# Editing a helical minibinder against a CN hydrolase domain-containing protein

Target, a CN hydrolase domain-containing protein: MKIAGIQFACSKDKDKNVNTAAKLLGVALSEKAKIICFQELFNRYWFPKDRDEAAFELAEDADGETVRFFKSQLKGTDAVIILPIFEKVKDSYYNSAVVIEGDRTLGIYRKLNVTDIPLWEEKFYFTQGNTGLPVFDTSHGTFGIQMSWDNFFQQGTRILALKGADIVFAPTSCAFKSQHIWQTVISSNAITNGVYVMRVNRAGSEEAQDFYGMSFCVNPEGELIGGPTGRSDTVLLADVDLDRLKIIRREWPILKEIKPGLYGEIIGENL

Starting binder, 78 residues: GLSPGEKEAKRKEYIARRIPQNKMLIRMGKSELAEVEEEAAAGTDVSPEEIEKRRRSWQLQLKTLRQKLRDAQEAQKQ

The predicted pose of the binder on its target:
Amino acid sequence: MKIAGIQFACSKDKDKNVNTAAKLLGVALSEKAKIICFQELFNRYWFPKDRDEAAFELAEDADGETVRFFKSQLKGTDAVIILPIFEKVKDSYYNSAVVIEGDRTLGIYRKLNVTDIPLWEEKFYFTQGNTGLPVFDTSHGTFGIQMSWDNFFQQGTRILALKGADIVFAPTSCAFKSQHIWQTVISSNAITNGVYVMRVNRAGSEEAQDFYGMSFCVNPEGELIGGPTGRSDTVLLADVDLDRLKIIRREWPILKEIKPGLYGEIIGENL
Amino acid sequence: GLSPGEKEAKRKEYIARRIPQNKMLIRMGKSELAEVEEEAAAGTDVSPEEIEKRRRSWQLQLKTLRQKLRDAQEAQKQ
Repeated sequence: MKIAGIQFACSKDKDKNVNTAAKLLGVALSEKAKIICFQELFNRYWFPKDRDEAAFELAEDADGETVRFFKSQLKGTDAVIILPIFEKVKDSYYNSAVVIEGDRTLGIYRKLNVTDIPLWEEKFYFTQGNTGLPVFDTSHGTFGIQMSWDNFFQQGTRILALKGADIVFAPTSCAFKSQHIWQTVISSNAITNGVYVMRVNRAGSEEAQDFYGMSFCVNPEGELIGGPTGRSDTVLLADVDLDRLKIIRREWPILKEIKPGLYGEIIGENL
Repeated sequence: GLSPGEKEAKRKEYIARRIPQNKMLIRMGKSELAEVEEEAAAGTDVSPEEIEKRRRSWQLQLKTLRQKLRDAQEAQKQ
């Protein structure tokens, strides 16, 4: 089965960003990709570079214009997309991933581990997610989502794997000399949980940041099966073999050997 | 919501965290700019236009981070 990641440079023009993303989605669909993941906050410039009250106006409803547009692009297909958006829910704001299969929303993941460093002022904008760690059962397989900073909190990928995820998608907005760290962390998550992981990173130079792209996919043995891509707009493609995944899990029964009751101290109040 | 005392404590903590974090990112940005200059000197596969674009990008990022550091240091005095 083929999966894809959509990596591109955003401008301040939302309509231009949406059109670029739709064009790359068309490429992924022509390549027969079944599950397609977009980069973190895919249709907006990186407004979290600073604390800007006006940027709250950029937020959208999960059934708003952007989601409706991409549903129309998938009409008549069986493809699944993961659409990271700045979401508004009444007076709350989330860094969200809307999951769409064909012309309907399957569900939403809201980022649990919100970043708080210079140029990633995300705690100013985003409430901690309230969806837990859902898995999404689709006609093409079961996957979970670990958004950017989430990937550094190993419990998340473990929970997704125990819930039956075969694939984890990681939409990111990484800059600076960090690619080696991300490949190490993502490969570790893939190996220790027996899952495929696709990291889809924002590209392009924005006023304060240079996002390096270099999206990639690793198999459950930590081997690169896609990318790393370059710095330009592109579609990352990778072939996922779920029959091989079953074999790997029999040979290395990590998930079968997990005893969650052994880890109660993580949730203890004394930590 | 938060009490006025809790809001002030969060503000002070934020400012205090940002000072060392900005210093760290400035060090990382200097390292990135130095790598761009090494690639320029070595005559890599990367085009001169792309090298100059990256140089200007890192120079701008460093300028921004230095301003954020000054602002955080000034806010800590108040």

The site consists almost entirely of target loops. One presents the nonpolar I117, P118 and L119 between the acidic D116 and E121, with R51 nearby. Another offers F176 and K177, and a largely polar stretch runs from S205 to D210, near R231. The binder's first helix lies along the D116 loop and reaches K177, while its second meets L119, F176 and the polar stretch.

All structures and binding effects here are computed predictions, not experimental observations. Each variant is compared with the parent sequence, meaning the best design so far.

## 1. Positions 28 and 54

Changing M to F at position 28 and R to W at position 54 is predicted to be damaging. F28 rests on target F176 as methionine did, but binder L25 and E32 lose that ring, perhaps crowded out. W54 removes a positive charge near target R231 yet finds no stable partner. Binder T64 and K68 gain contacts, but neither edit is kept.

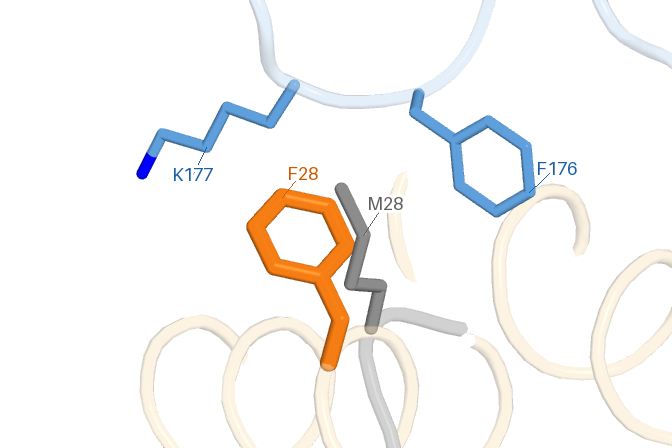
M to F at position 28 near target F176 and K177, with the old side chain gray, the new one orange and target residues blue. Here and below, any dashes link polar atoms that lie close in one sampled model; a bond that most other predictions lack is treated as absent in the text.

## 2. Positions 14 and 53

The variant with Y to F at position 14 and K to A at position 53 is predicted to be tolerated. F14 still lies against target R51 but, lacking the hydroxyl, gives up the hydrogen bond and packing with E121. Position 53 has no lasting target contact either way. That hydrogen bond seems dispensable here, though with no gain the parent sequence stands.

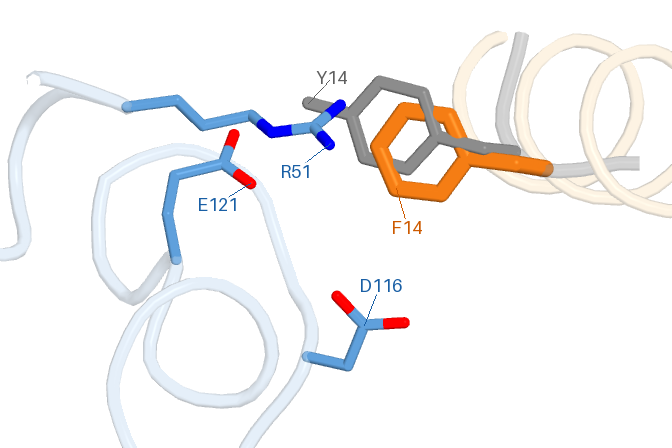
Y to F at position 14, with target R51, D116 and E121.

## 3. Positions 32 and 65

Together, E to L at position 32 and L to M at position 65 are expected to hurt. L32 still touches target K177, but its side chain cannot hydrogen-bond to that backbone, and it leaves F176. M65 keeps target L119 while also leaving F176. Poorer coverage of the ring is a plausible cost, and both edits are dropped.

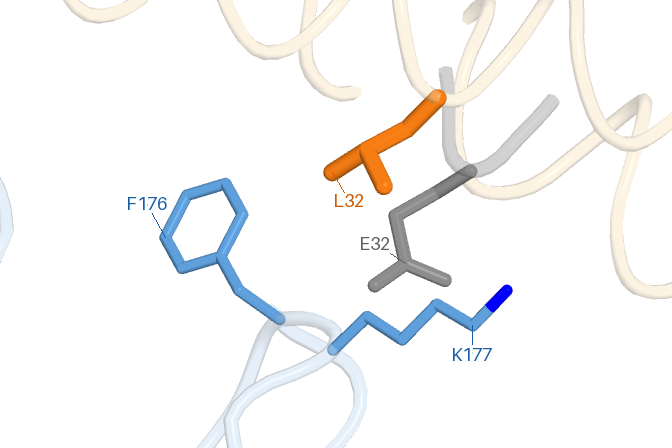
E to L at position 32, beside target F176 and K177.

## 4. Positions 18 and 60

Pairing R to Q at position 18 with L to N at position 60 is predicted to be damaging. R18 forms salt bridges with target D116 and E121, hydrogen-bonds to the D116 backbone and lies across I117 and P118. The shorter, neutral glutamine only grazes P118 and E121. Position 60 gives up just a faint touch on target E207, so the arginine is the likelier loss. The parent sequence is retained.

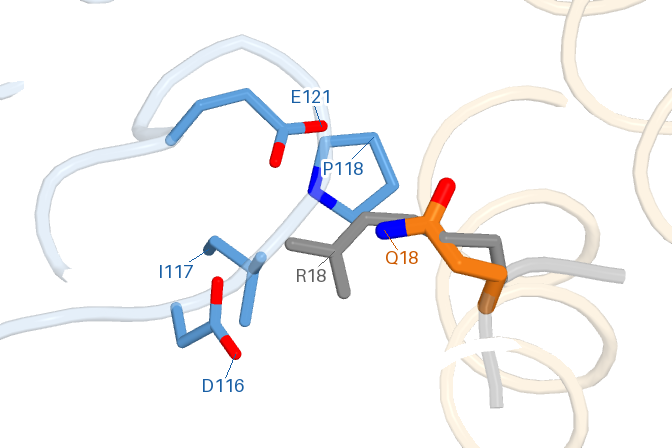
R to Q at position 18, with target D116, I117, P118 and E121.

## 5. Positions 32 and 60

E to D at position 32, combined with L to N at position 60, is predicted to be advantageous. D32 preserves the packing on target F176 and K177 and the hydrogen bond to the K177 backbone, possibly with less flexibility to surrender. N60 has no steady partner where leucine brushed target E207. The contacts barely change and do not show which edit matters. Both enter the parent sequence.

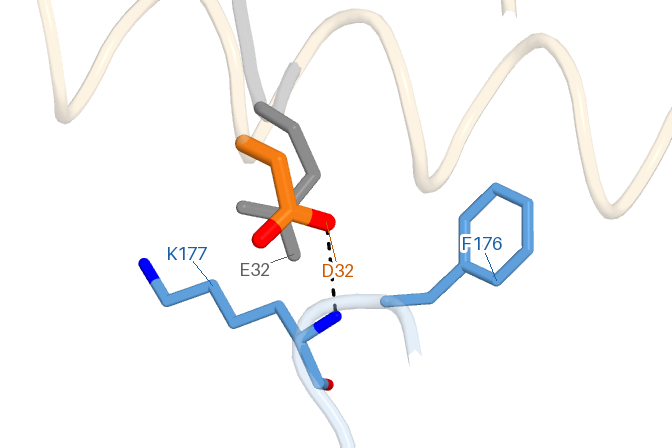
E to D at position 32, next to target F176 and K177.

## 6. Position 32

On its own, D to F at position 32 is expected to hurt. The new ring packs against target F176 and K177 but cannot accept the backbone hydrogen bond. Binder Q21 and L25 also lose contacts, while E35, T64 and K68 gain some. As with leucine, a nonpolar side chain seems a poor substitute for the carboxylate, so D32 stays.

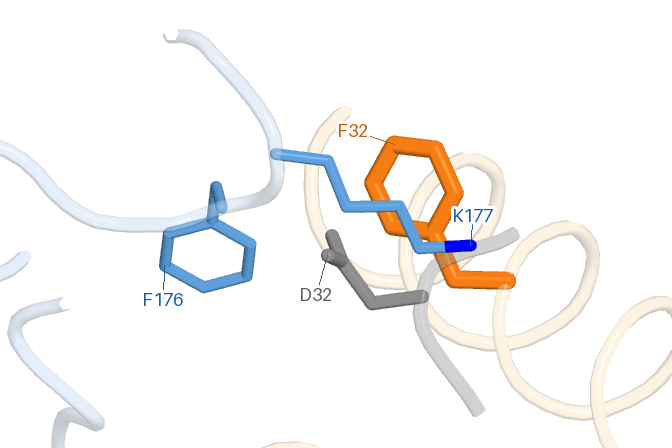
D to F at position 32, shown with target F176 and K177.

## 7. Position 20

The edit P to A at position 20 is expected to help. Neither residue holds a target contact, but proline interrupts a helix's backbone hydrogen bonding, so alanine probably makes the first helix more regular. Nearby, binder Y14 trades its hydrogen bond to target E121 for bonds to R51 and D116, and R18 releases the D116 backbone. A20 is carried forward.

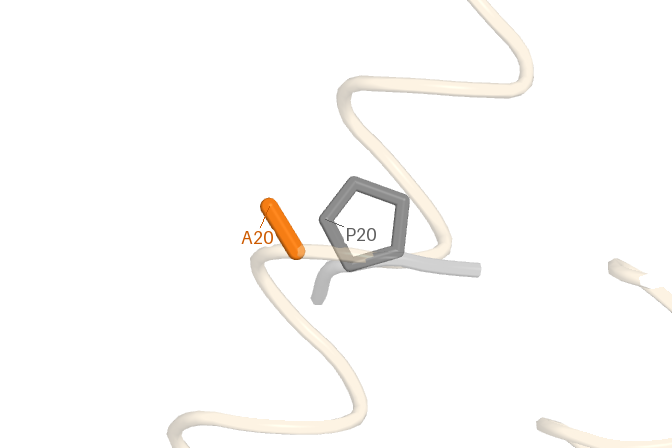
P to A at position 20, with no target residue close enough to draw.

## 8. Positions 65 and 68

L to F at position 65 with K to F at position 68 is predicted to be severely damaging. F65 touches target L119 and F176 as leucine did, and F68 adds P118 to the lysine's contact with L119. On the first helix, however, Y14, L25 and M28 lose packing on target D116, W120 and S178, respectively. The added bulk may disturb how the helices sit, and the variant is discarded.

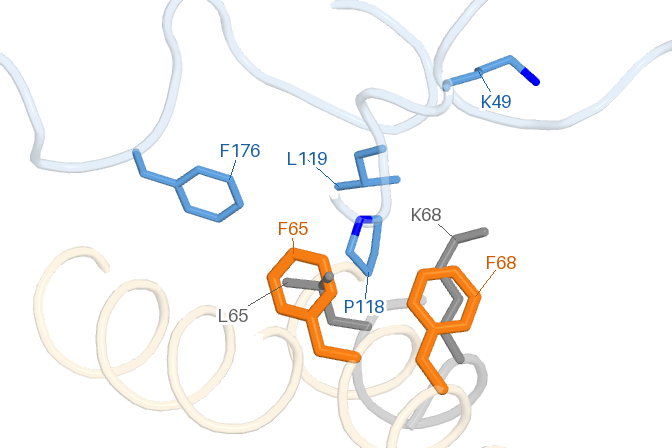
L to F at position 65 and K to F at position 68, with target K49, P118, L119 and F176.

## 9. Position 57

Changing S to A at position 57 is expected to hurt. The serine hydrogen-bonds to target D210, whereas alanine can only rest against it. Binder Q21 and Q61 also lose hydrogen bonds to the target backbone. A small hydroxyl appears useful against this acidic loop, and S57 remains.

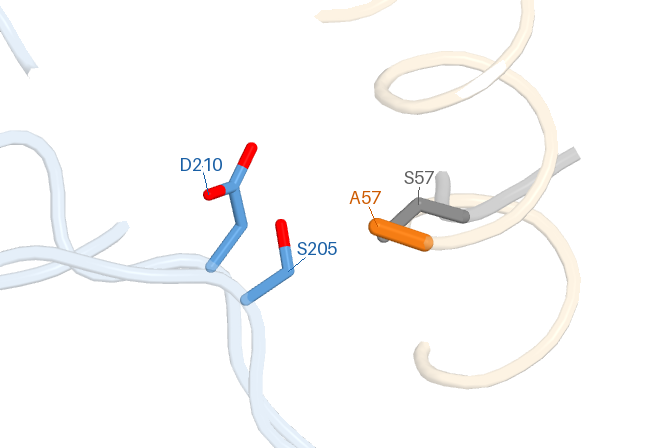
S to A at position 57, near target S205 and D210.

## 10. Position 21

Q to A at position 21 is predicted to be tolerated. Alanine keeps target I117 but loses P118 and the hydrogen bond to the D116 backbone. Binder R17 drops its salt bridge to D116, while R18 picks up I117. These lost contacts appear minor or compensated. The parent sequence keeps Q21.

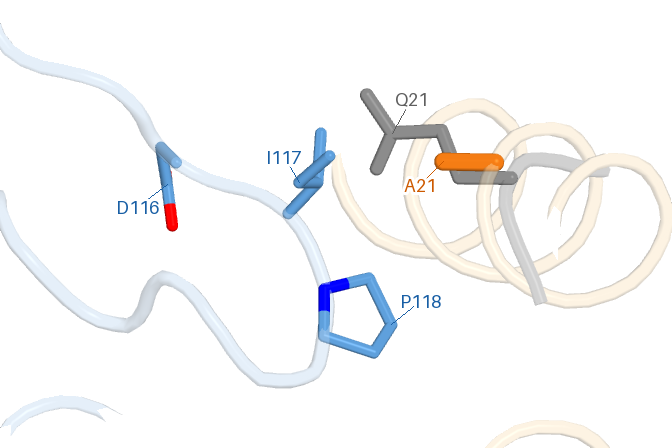
Q to A at position 21, with target D116, I117 and P118.

## 11. Positions 28 and 61

The combination of M to V at position 28 and Q to G at position 61 is predicted to be advantageous. V28 holds target F176 but lets go of S178. Q61 packed on target A208 and Q209 and hydrogen-bonded to D210, whereas glycine merely skims E207 and A208. Binder R54 now forms a salt bridge with D210 and packs on it and R231, although Q21, L25 and K68 lose contacts. Smaller side chains may let the second helix settle differently, but the edits cannot be credited separately. Both are adopted.

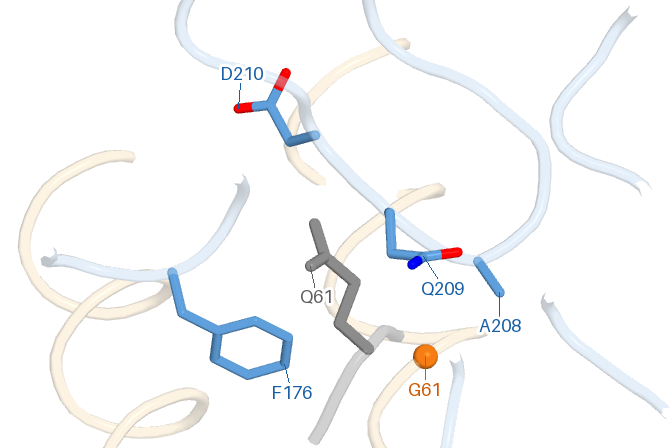
Q to G at position 61, with target F176, A208, Q209 and D210.

## 12. Positions 35 and 68

E to T at position 35 with K to F at position 68 is predicted to be tolerated. T35 replaces a salt bridge to target K177 with a hydrogen bond. F68 stays on target P118 but forfeits the lysine's salt bridge to E121. This hints that F65, or the pair of rings, was the trouble in variant 8, though the parent sequence has since changed. Neither edit is taken up.

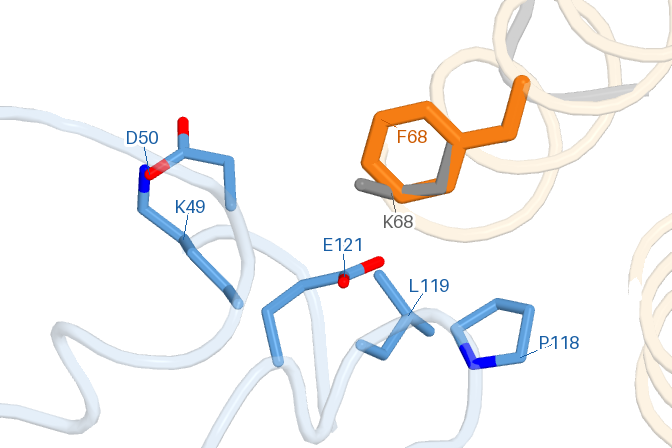
K to F at position 68, with target K49, D50, P118, L119 and E121.

## 13. Position 18

Alone, R to H at position 18 is predicted to be damaging. Arginine bridges target D116 and E121 and packs on P118, while the shorter, mostly neutral histidine hardly reaches D116. Binder Y14 also loses its hydrogen bond to target R51. The arginine's reach and charge apparently outweigh any repulsion from R51, so it stays.

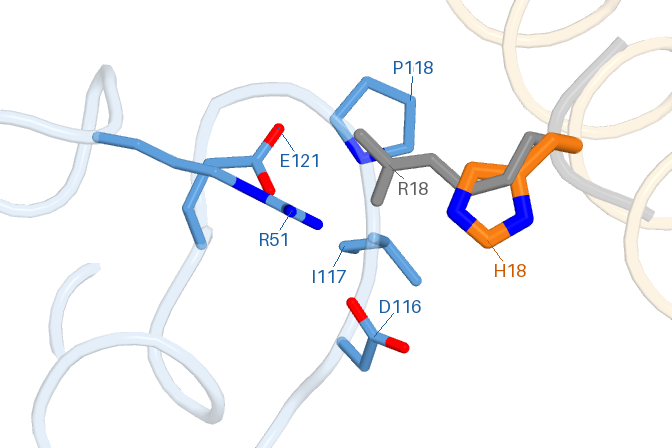
R to H at position 18, among target R51, D116, I117, P118 and E121.

## 14. Positions 25 and 35

Introducing L to R at position 25 and E to R at position 35 is expected to hurt badly. L25 spans target P118 and F176, whereas R25 keeps only F176 and brings charge to a nonpolar patch. R35 turns the salt bridge with target K177 into a meeting of like charges. Binder W58 also loses its hydrogen bond to target D210. Either edit could be costly, and both are rejected.

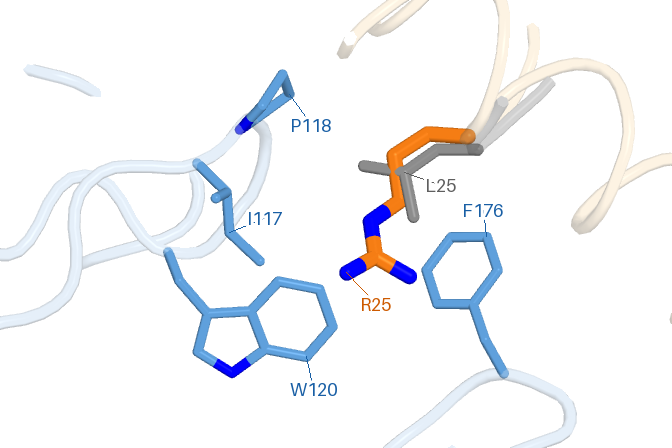
L to R at position 25, with target I117, P118, W120 and F176.

## 15. Positions 18 and 22

R to S at position 18 plus N to Y at position 22 is predicted to be strongly damaging. Serine retains none of the arginine's contacts with target D116, P118 and E121. Y22 packs on P118, as asparagine already did, and binder Y14, Q21 and T64 lose packing. This fits the other replacements of R18, although the tyrosine may contribute. The parent sequence is unchanged.

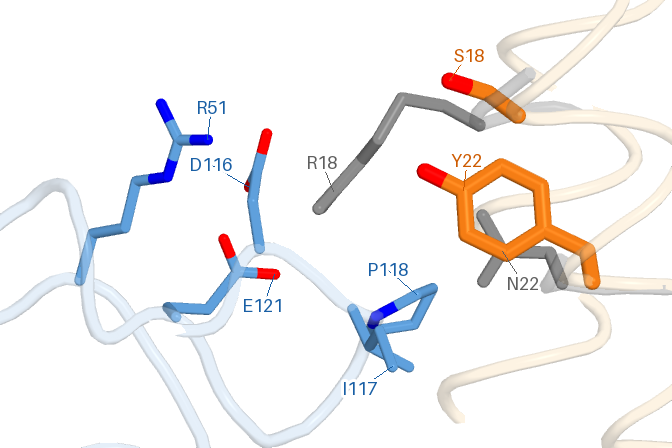
R to S at position 18 and N to Y at position 22, with target R51, D116, I117, P118 and E121.

## 16. Position 57

The edit S to N at position 57 is expected to hurt. In this parent sequence, serine hydrogen-bonds to the backbone of target E206 and packs on D210. Asparagine instead touches S205, E207 and Q209, bonding to the backbone of the latter two. Meanwhile binder W58 and N60 lose hydrogen bonds to target D210 and E207, and T64 leaves L119. The larger side chain seems to gain contacts at its neighbors' expense, so serine is kept.

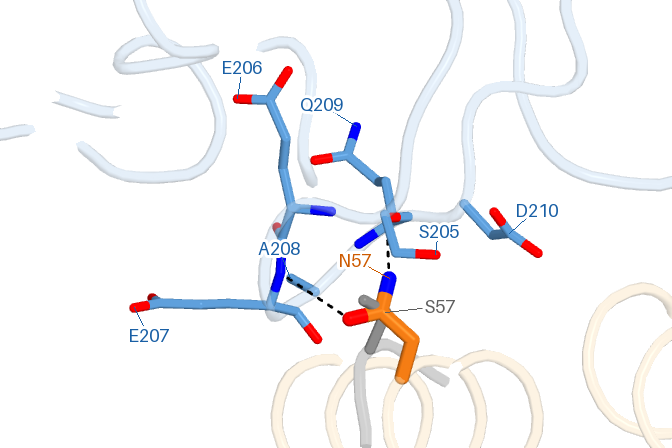
S to N at position 57, against the target loop from S205 to D210.

## What the target wants

The best design comes from variant 11: GLSPGEKEAKRKEYIARRIAQNKMLIRVGKSDLAEVEEEAAAGTDVSPEEIEKRRRSWQNGLKTLRQKLRDAQEAQKQ

It carries P to A at position 20, M to V at 28, E to D at 32, L to N at 60 and Q to G at 61. It is predicted to be far better than the start, with a confidently modelled interface.

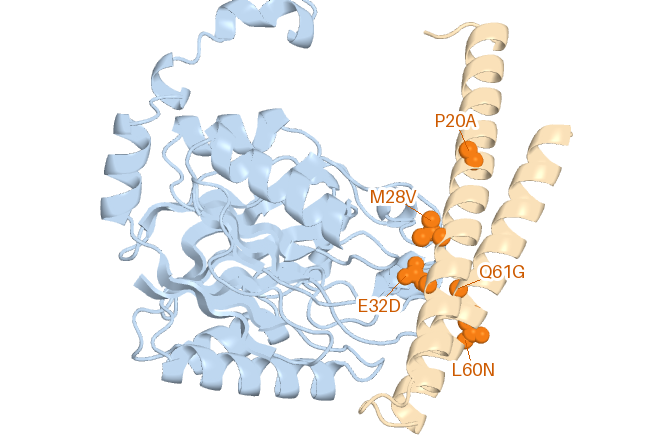
The final complex, with the target pale blue, the binder pale orange and side chains that differ from the start as orange spheres.

The predictions favor a long, positive side chain at binder position 18, arginine, to reach target D116 and E121. Around target P118, L119 and F176, they favor nonpolar packing from binder L25, V28, W58 and L65. Target K177 suits a carboxylate at position 32 for its backbone and an acidic or polar residue at 35. Along the target's S205 to D210 loop, serine is preferred at 57, accompanied in the best design by R54, N60 and G61. Binder Y14, Q21 and K68 appear more forgiving.

The predictions argue against proline at position 20, a shorter, neutral residue at 18 and nonpolar residues at 32. Variants with aromatic rings at 28 or 65, or with arginines at 25 and 35, also fare poorly, though those edits come only in pairs.